Side-chain substitutions in a minibinder against a Pseudomonas LytTR protein

The surface covered by this 94-residue minibinder had a largely hydrophobic patch, formed mainly by a helix, beside a region of mixed nonpolar and basic side chains. It belonged to a LytTR family transcriptional regulator DNA-binding domain-containing protein from Pseudomonas.

Target sequence: MKRTTVKALYRGKPVVWPVEQITHFQHADKYTVAHHIDGRELRLTDTIKVLADEFCRQFLLVNRGVLVARARIRQVMHAPERIEGAVYLEGVDNPLPCSRSRMPVVKDFLRCSA

Starting binder sequence: QKLKFSKKILPLSHNSFFFLFKKDGKYVLRFYNFSADADEEGDDEDDDFYYEMEFDEDDEDWIDKPIKEVEKLVKKYGLDPSILQKLKDFLESV

Here is the predicted structure of the unmutated complex.
Amino acid sequence: MKRTTVKALYRGKPVVWPVEQITHFQHADKYTVAHHIDGRELRLTDTIKVLADEFCRQFLLVNRGVLVARARIRQVMHAPERIEGAVYLEGVDNPLPCSRSRMPVVKDFLRCSA
Amino acid sequence: QKLKFSKKILPLSHNSFFFLFKKDGKYVLRFYNFSADADEEGDDEDDDFYYEMEFDEDDEDWIDKPIKEVEKLVKKYGLDPSILQKLKDFLESV
Repeated sequence: MKRTTVKALYRGKPVVWPVEQITHFQHADKYTVAHHIDGRELRLTDTIKVLADEFCRQFLLVNRGVLVARARIRQVMHAPERIEGAVYLEGVDNPLPCSRSRMPVVKDFLRCSA
Repeated sequence: QKLKFSKKILPLSHNSFFFLFKKDGKYVLRFYNFSADADEEGDDEDDDFYYEMEFDEDDEDWIDKPIKEVEKLVKKYGLDPSILQKLKDFLESV
């Protein structure tokens, strides 16, 4: 059964976040960083692969190490001169990179979210 | 208001998806399958595939046809045969 929260230690204290309040997970160095809708970050020991498989109904893998809440996707764009596309999430100031091979599936998710 | 369309998307994994939508009076089924792992940057395009089919909503065997076509893909690419029942359940829920 899939969990509805992610858990981690922060400064030695347990922290528990509802998955529904996470905008995206992103690989950073040796950790996965969960990004909260309010701008907080939490380092997890879970890998992107584990999270992507566990939450494949709620989150979409858009690039290597970039897993986004599919319900928060608002726009996907690719400028012809760029190598990768960009995904814009509700509540996230900066776009996230989207691999070219995943652009069509992201566009279909956006279409079906309408 | 936007309507949530959770029944138009069947995620099988982080790499494999069915989409069903309506275009010009026909149903369109799209099947995406990627081979790259979530933690790996891969350019193994030979194993990636995309498949699309259209069918009339009035076709009496509209579920059987996509099932037979996907069965060919399952055999061709060595996919998990359990996706056939998942697809059948998904189409019947439409």

Binder strands laid Ile9, Phe17, Phe19 and Tyr32 across the patch, which included target Leu60, Val105, Phe109 and Cys112. An acidic binder loop reached toward target Lys49, Leu61 and Arg64. All structures and effects on binding were computational predictions, not measurements. Each variant was compared with the reference, the best design up to that point.

Variant 1. P11G, D39L and E41I were introduced together. Pro11 had rested on target Cys56 and Arg57, Asp39 had only grazed the target, and Glu41 had formed a salt bridge with its Arg64. Predicted binding was stronger, and this variant became the reference. Gly11 made no lasting contact, but Leu39 met target His27, while Ile41 lay against target Leu61, Asn63 and Arg102 and made a backbone hydrogen bond to Arg64. The added packing may have outweighed the lost salt bridge, although no substitution was tested alone.

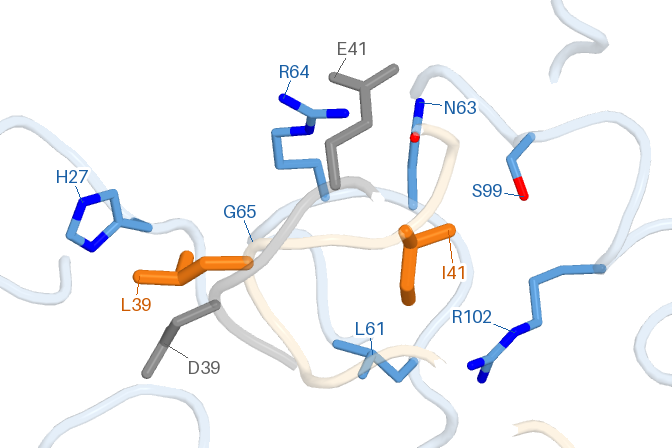
E41I and D39L near target His27, Leu61, Asn63 and Arg102, with old side chains gray, new ones orange and target residues blue. These views use one predicted model apiece and draw its polar contacts as dashes; some don't hold up in repeat predictions, and the text doesn't count them.

Variant 2. K8Y changed a strand residue without stable target contacts, and F17N replaced a ring seated on target Leu60, Val105 and Phe109. Computed binding strength seemed far lower than for the reference, and both were discarded. No reliable bound arrangement emerged, plausibly because a small polar amide could not cover the hydrophobic patch.

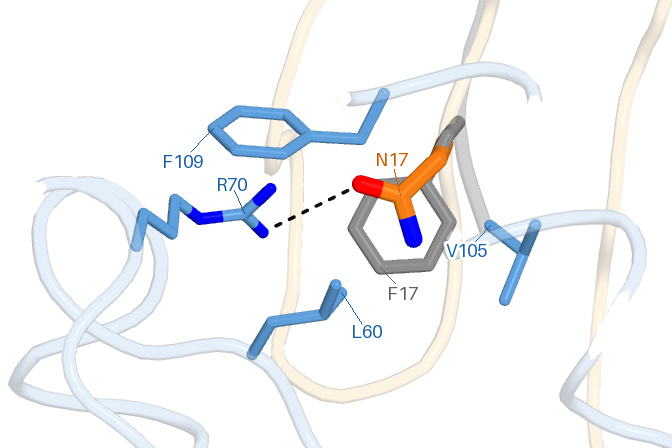
F17N with target Leu60, Arg70, Val105 and Phe109.

Variant 3. A38L enlarged a loop alanine that nestled against target Ile48, Lys49 and Leu61 and shared a backbone hydrogen bond with Gly65. With A38L applied, binding was predicted to be reduced, so alanine stayed. Leu38 instead touched target Leu61, Asn63 and Arg102, while binder Leu39 and Ile41 lost packing. The leucine probably did not fit the alanine's niche and displaced its neighbours.

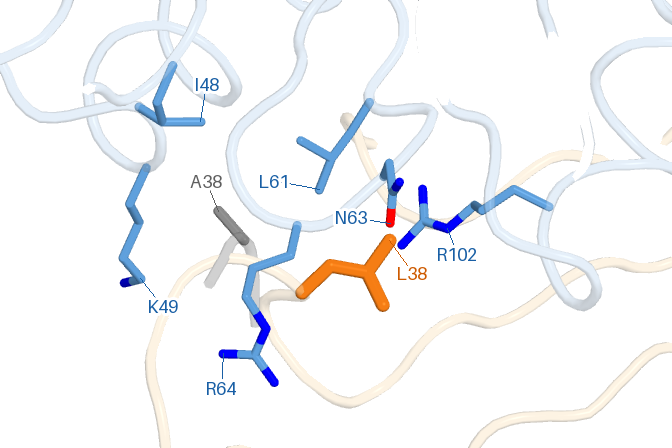
A38L with target Ile48, Lys49, Leu61, Asn63 and Arg102.

Variant 4. H14S was paired with D46E. His14 had touched target Ala52 and Leu61 and hydrogen-bonded to Asp53, whereas Asp46, also in a loop, had no regular partner. Set against the reference, the variant was modelled as a roughly equivalent binder and was not adopted. Ser14 preserved the Ala52 and Asp53 interactions and Glu46 remained free, suggesting that a small hydrogen-bonding group sufficed at position 14.

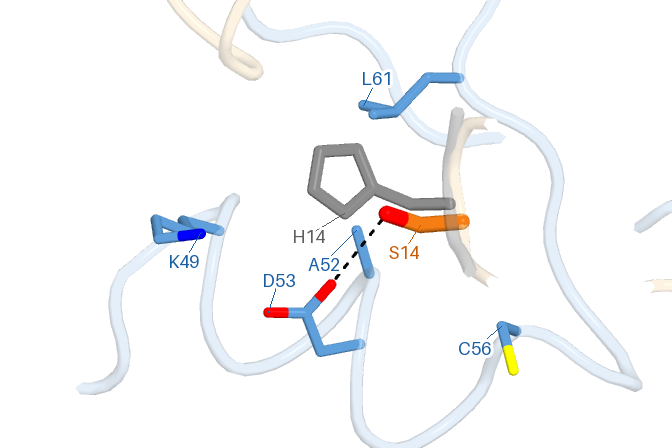
H14S with target Ala52, Asp53 and Leu61.

Variant 5. D43N and E45R altered the acidic loop, where Asp43 had formed a salt bridge with target Arg64 and Glu45 a hydrogen bond with Ser101. Binding was computed to be weaker than that of the reference, which was kept. Asn43 lost its partner, Arg45 approached target Arg100, and Ile41 lost its backbone hydrogen bond. Despite contacts regained by binder His14 and Phe34, a more positive loop probably suited this basic surface poorly.

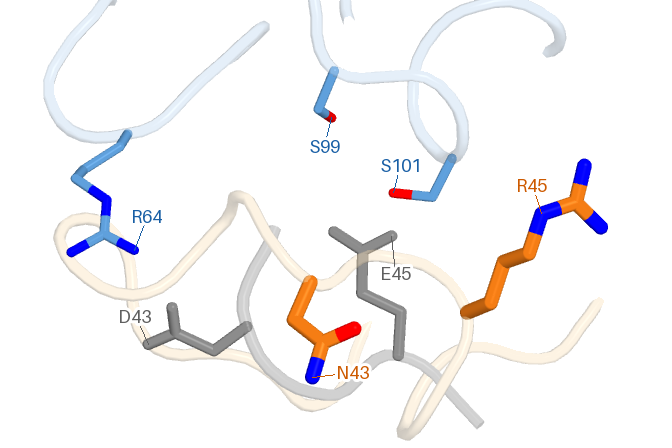
E45R and D43N with target Arg64, Ser99 and Ser101.

Variant 6. S13D changed a loop serine that brushed target Cys56, and A38R replaced the alanine beside target Ile48, Lys49 and Leu61. Predicted binding strength appeared lower, and neither was retained. Asp13 still only brushed Cys56, but Arg38 found no stable contact, and binder Leu39 and Ile41 again lost packing. The resemblance to A38L pointed to excess bulk at position 38.

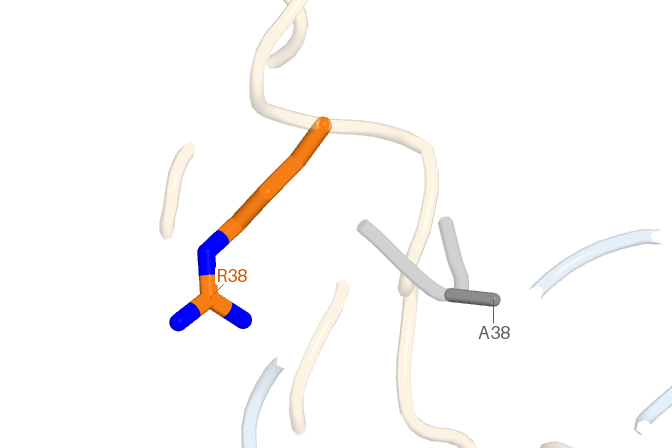
A38R, with the old binder laid onto the new pose and no target residue near enough to draw.

Variant 7. F17N alone removed the strand's aromatic contact with target Leu60, Val105 and Phe109. With this substitution, expected binding was greatly reduced, and the reference stood. The binder could not be placed with confidence. F17N was thus sufficient for a loss like that of variant 2, presumably because Phe17 anchored the interface.

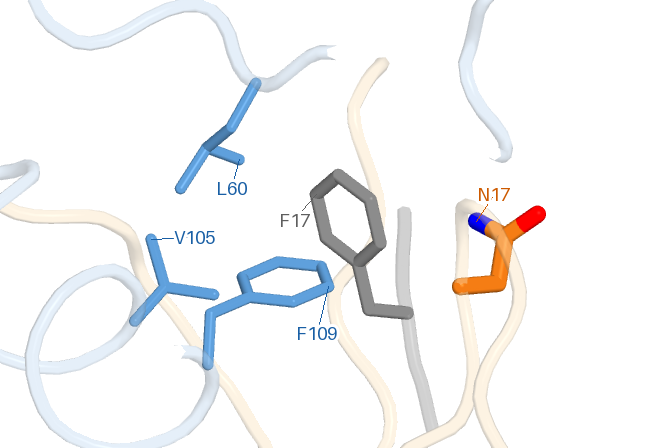
F17N laid onto the earlier design's pose, with target Leu60, Val105 and Phe109.

Variant 8. F19L and F34E replaced a strand ring lying on target Val105, Asp108, Phe109 and Cys112 and a loop ring lying on Arg102 and Val105. The variant was predicted to be a far weaker binder than the reference and was set aside. Its position on the target was uncertain. Shrinking one side chain and charging the other may have stripped nonpolar cover from Val105, but their effects could not be separated.

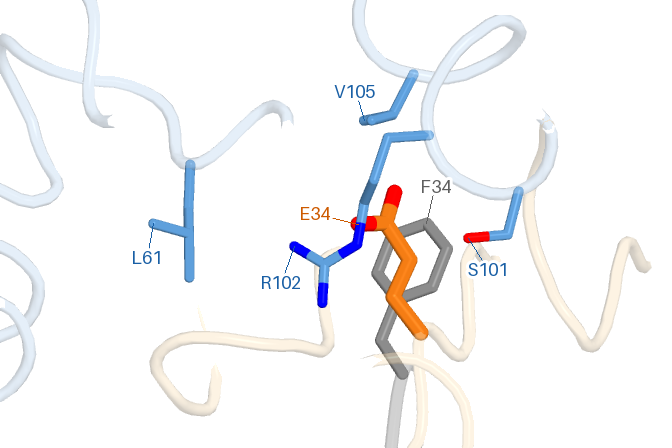
F34E laid onto the earlier design's pose, with target Leu61, Ser101, Arg102 and Val105.

Variant 9. A36L and I41N changed a loop alanine that skimmed target Arg102 and the isoleucine packed against Leu61, Asn63 and Arg102. Modelled binding was far weaker, leaving the reference unchanged. The binder shifted, and both new residues made only glancing contact. Leu39 moved onto target Leu61 and Arg102, while binder Asn15 lost its hydrogen bond and Ala38 some packing. Loss of the hydrophobic side chain at position 41 was a likely cause, though A36L may have contributed.

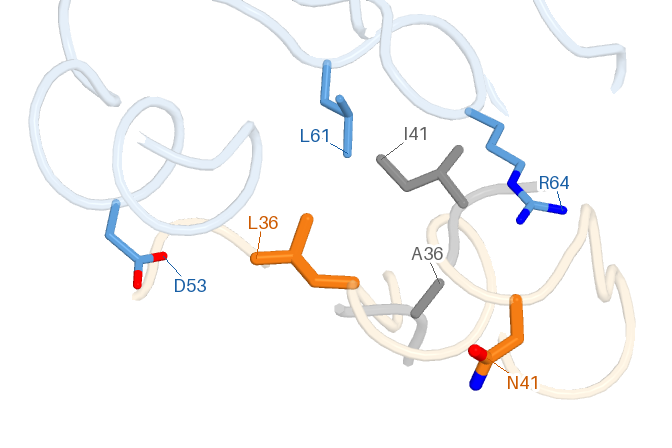
I41N and A36L near target Asp53, Leu61 and Arg64, with the old binder laid onto the new pose.

Variant 10. R30K exchanged a strand arginine that formed a salt bridge with target Asp108 but lay near the positive Arg111. Computed binding strength seemed higher, and the variant became the reference. Lys30 kept the bridge and also packed against Asp108. Since Arg111 remained close, a better fit was a likelier explanation than relief of repulsion.

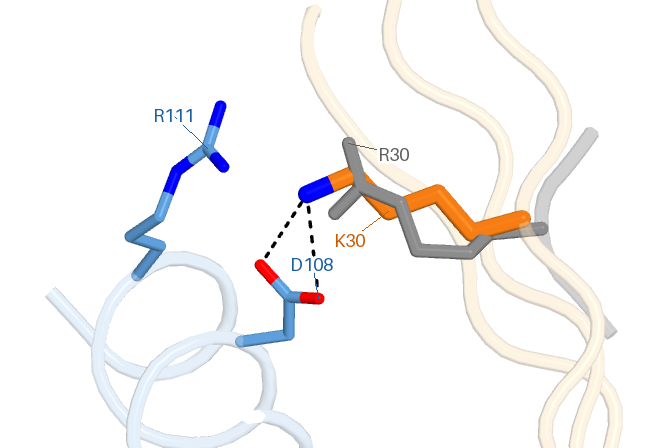
R30K with target Asp108 and Arg111.

Variant 11. K8Y, A38L and D46E were combined. Of the old residues, only Ala38 had consistently engaged the target, at Ile48, Lys49, Leu61 and Gly65. With these substitutions, predicted binding was reduced, and none was carried forward. Tyr8 grazed target Cys112, Glu46 stayed free, and Leu38 again moved toward target Asn63 and Arg102 at the expense of binder Leu39 and Ile41. Crowding probably recurred, although K8Y could also have mattered.

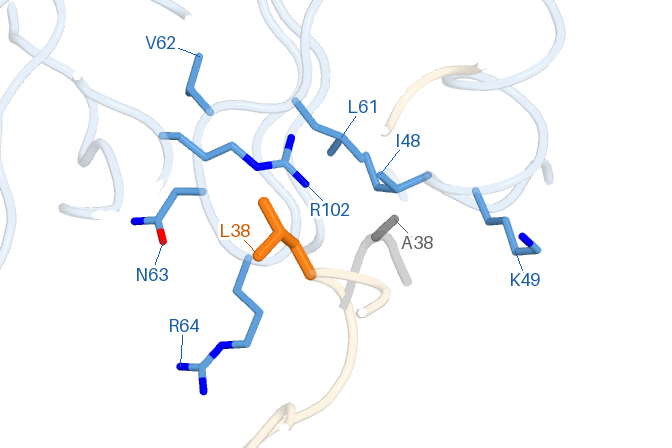
A38L with target Ile48, Lys49, Leu61, Asn63 and Arg102.

Variant 12. K8Y alone replaced the strand lysine that lacked a steady target partner. Set against the reference, the variant was computed to be a weaker binder and was dropped. Tyr8 was similarly unengaged, and Lys30 lost its packing against target Asp108. The contacts at position 8 did not explain the result.

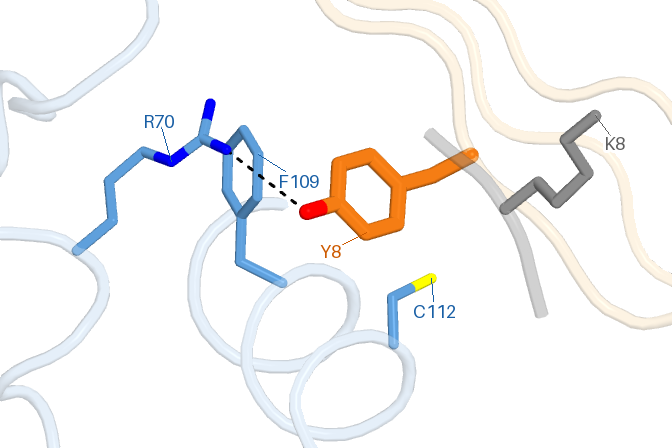
K8Y with target Arg70, Phe109 and Cys112.

Variant 13. K8Y and F17N were applied to the current reference, replacing the unengaged Lys8 and the ring on target Leu60, Val105 and Phe109. Predicted binding was far weaker, and the pair was rejected. Asn17 touched target Val105 and hydrogen-bonded to Arg70, but binder Lys7, Asn15 and Tyr32 lost hydrogen bonds. A new polar contact apparently could not replace the ring's broad packing.

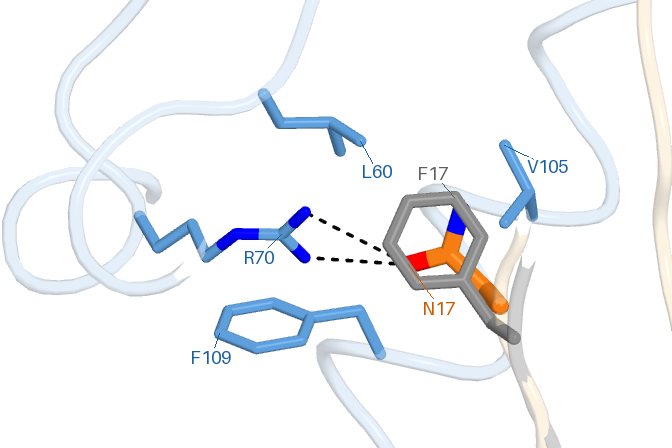
F17N with target Leu60, Arg70, Val105 and Phe109.

Variant 14. D37I replaced a loop aspartate in marginal contact with target Lys49. Modelled binding strength seemed lower, so aspartate was kept. Ile37 found no lasting partner, Ala38 lost contact with target Lys49, and Ile41 with Leu61 and Asn63. The aspartate may have positioned the loop through its charge or its backbone preferences.

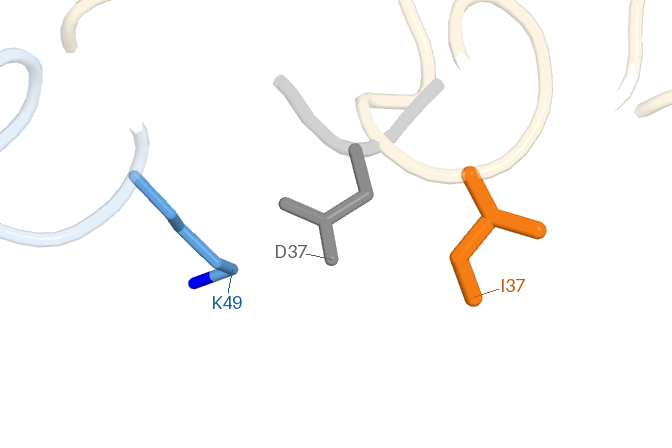
D37I with target Lys49.

Variant 15. K8Y was combined with D43E, and neither old residue had a stable target contact in the current reference. With both applied, binding was predicted to be enhanced, and the variant became the reference. Tyr8 remained unengaged and binder Lys7 lost a hydrogen bond, but Glu43 formed a salt bridge with target Arg64. Because K8Y alone had been unfavorable, glutamate's longer reach was the likely benefit, although D43E was never tested alone.

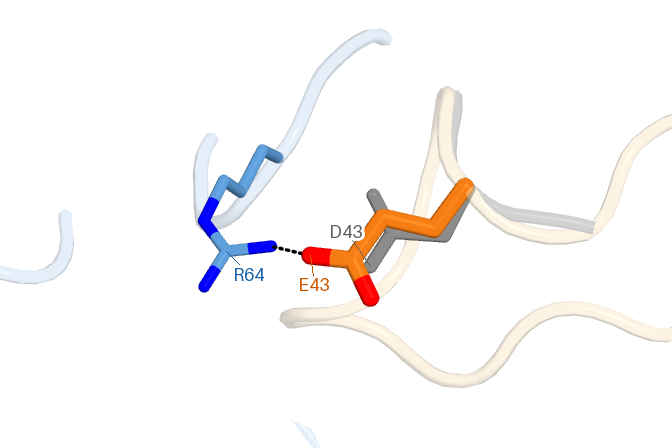
D43E with target Arg64.

Variant 16. H14S and F17N replaced the histidine contacting target Ala52 and Asp53 and the phenylalanine covering Leu60, Val105 and Phe109. The variant was predicted to be a far weaker binder than the reference and was discarded. No dependable complex was obtained. Variants 4 and 7 suggested that losing Phe17 was chiefly responsible.

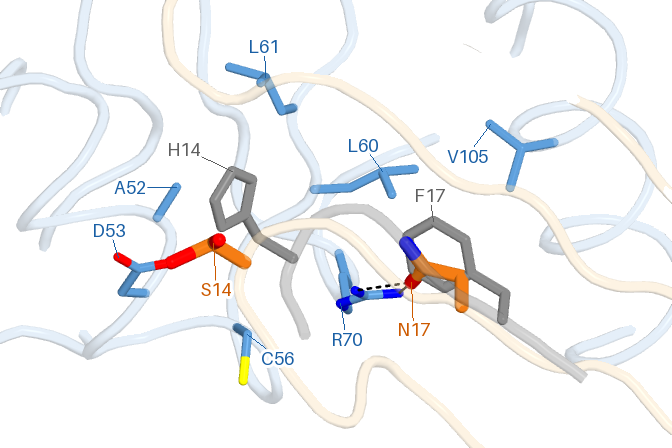
H14S and F17N with target Ala52, Asp53, Leu60 and Val105.

The best design was variant 15, which carried K8Y, P11G, R30K, D39L, E41I and D43E. Its interface was modelled with confidence, and its predicted binding was far stronger than that of the starting binder.

Final binder sequence: QKLKFSKYILGLSHNSFFFLFKKDGKYVLKFYNFSADALEIGEDEDDDFYYEMEFDEDDEDWIDKPIKEVEKLVKKYGLDPSILQKLKDFLESV

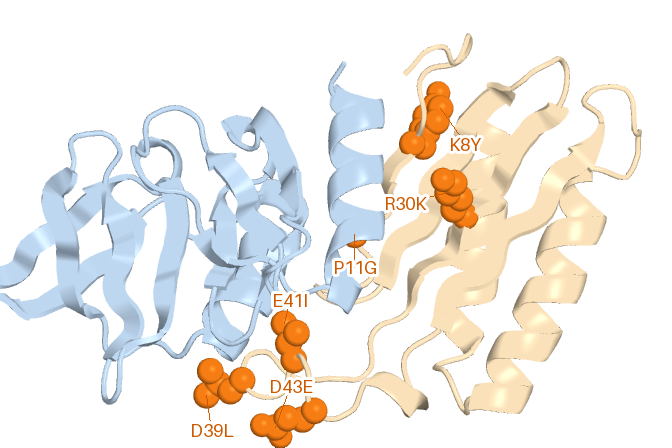
The whole final complex, with the target pale blue, the binder pale orange and side chains that differ from the start as orange spheres.

Overall, the predictions favored an aromatic core of binder Phe17, Phe19, Tyr32 and Phe34 around target Val105, with the clearest evidence for Phe17. At its edge, they preferred lysine to arginine at position 30, opposite target Asp108, and accepted histidine or serine at position 14, opposite target Asp53. In the binder loop, they favored a small residue at 38, aspartate at 37, nonpolar side chains at 39 and 41, and a glutamate at 43 that reached target Arg64, although the evidence for 39, 41 and 43 came from combined substitutions. They disfavored polar replacements in the aromatic core, bulk at position 38, and added positive charge facing the target's arginines.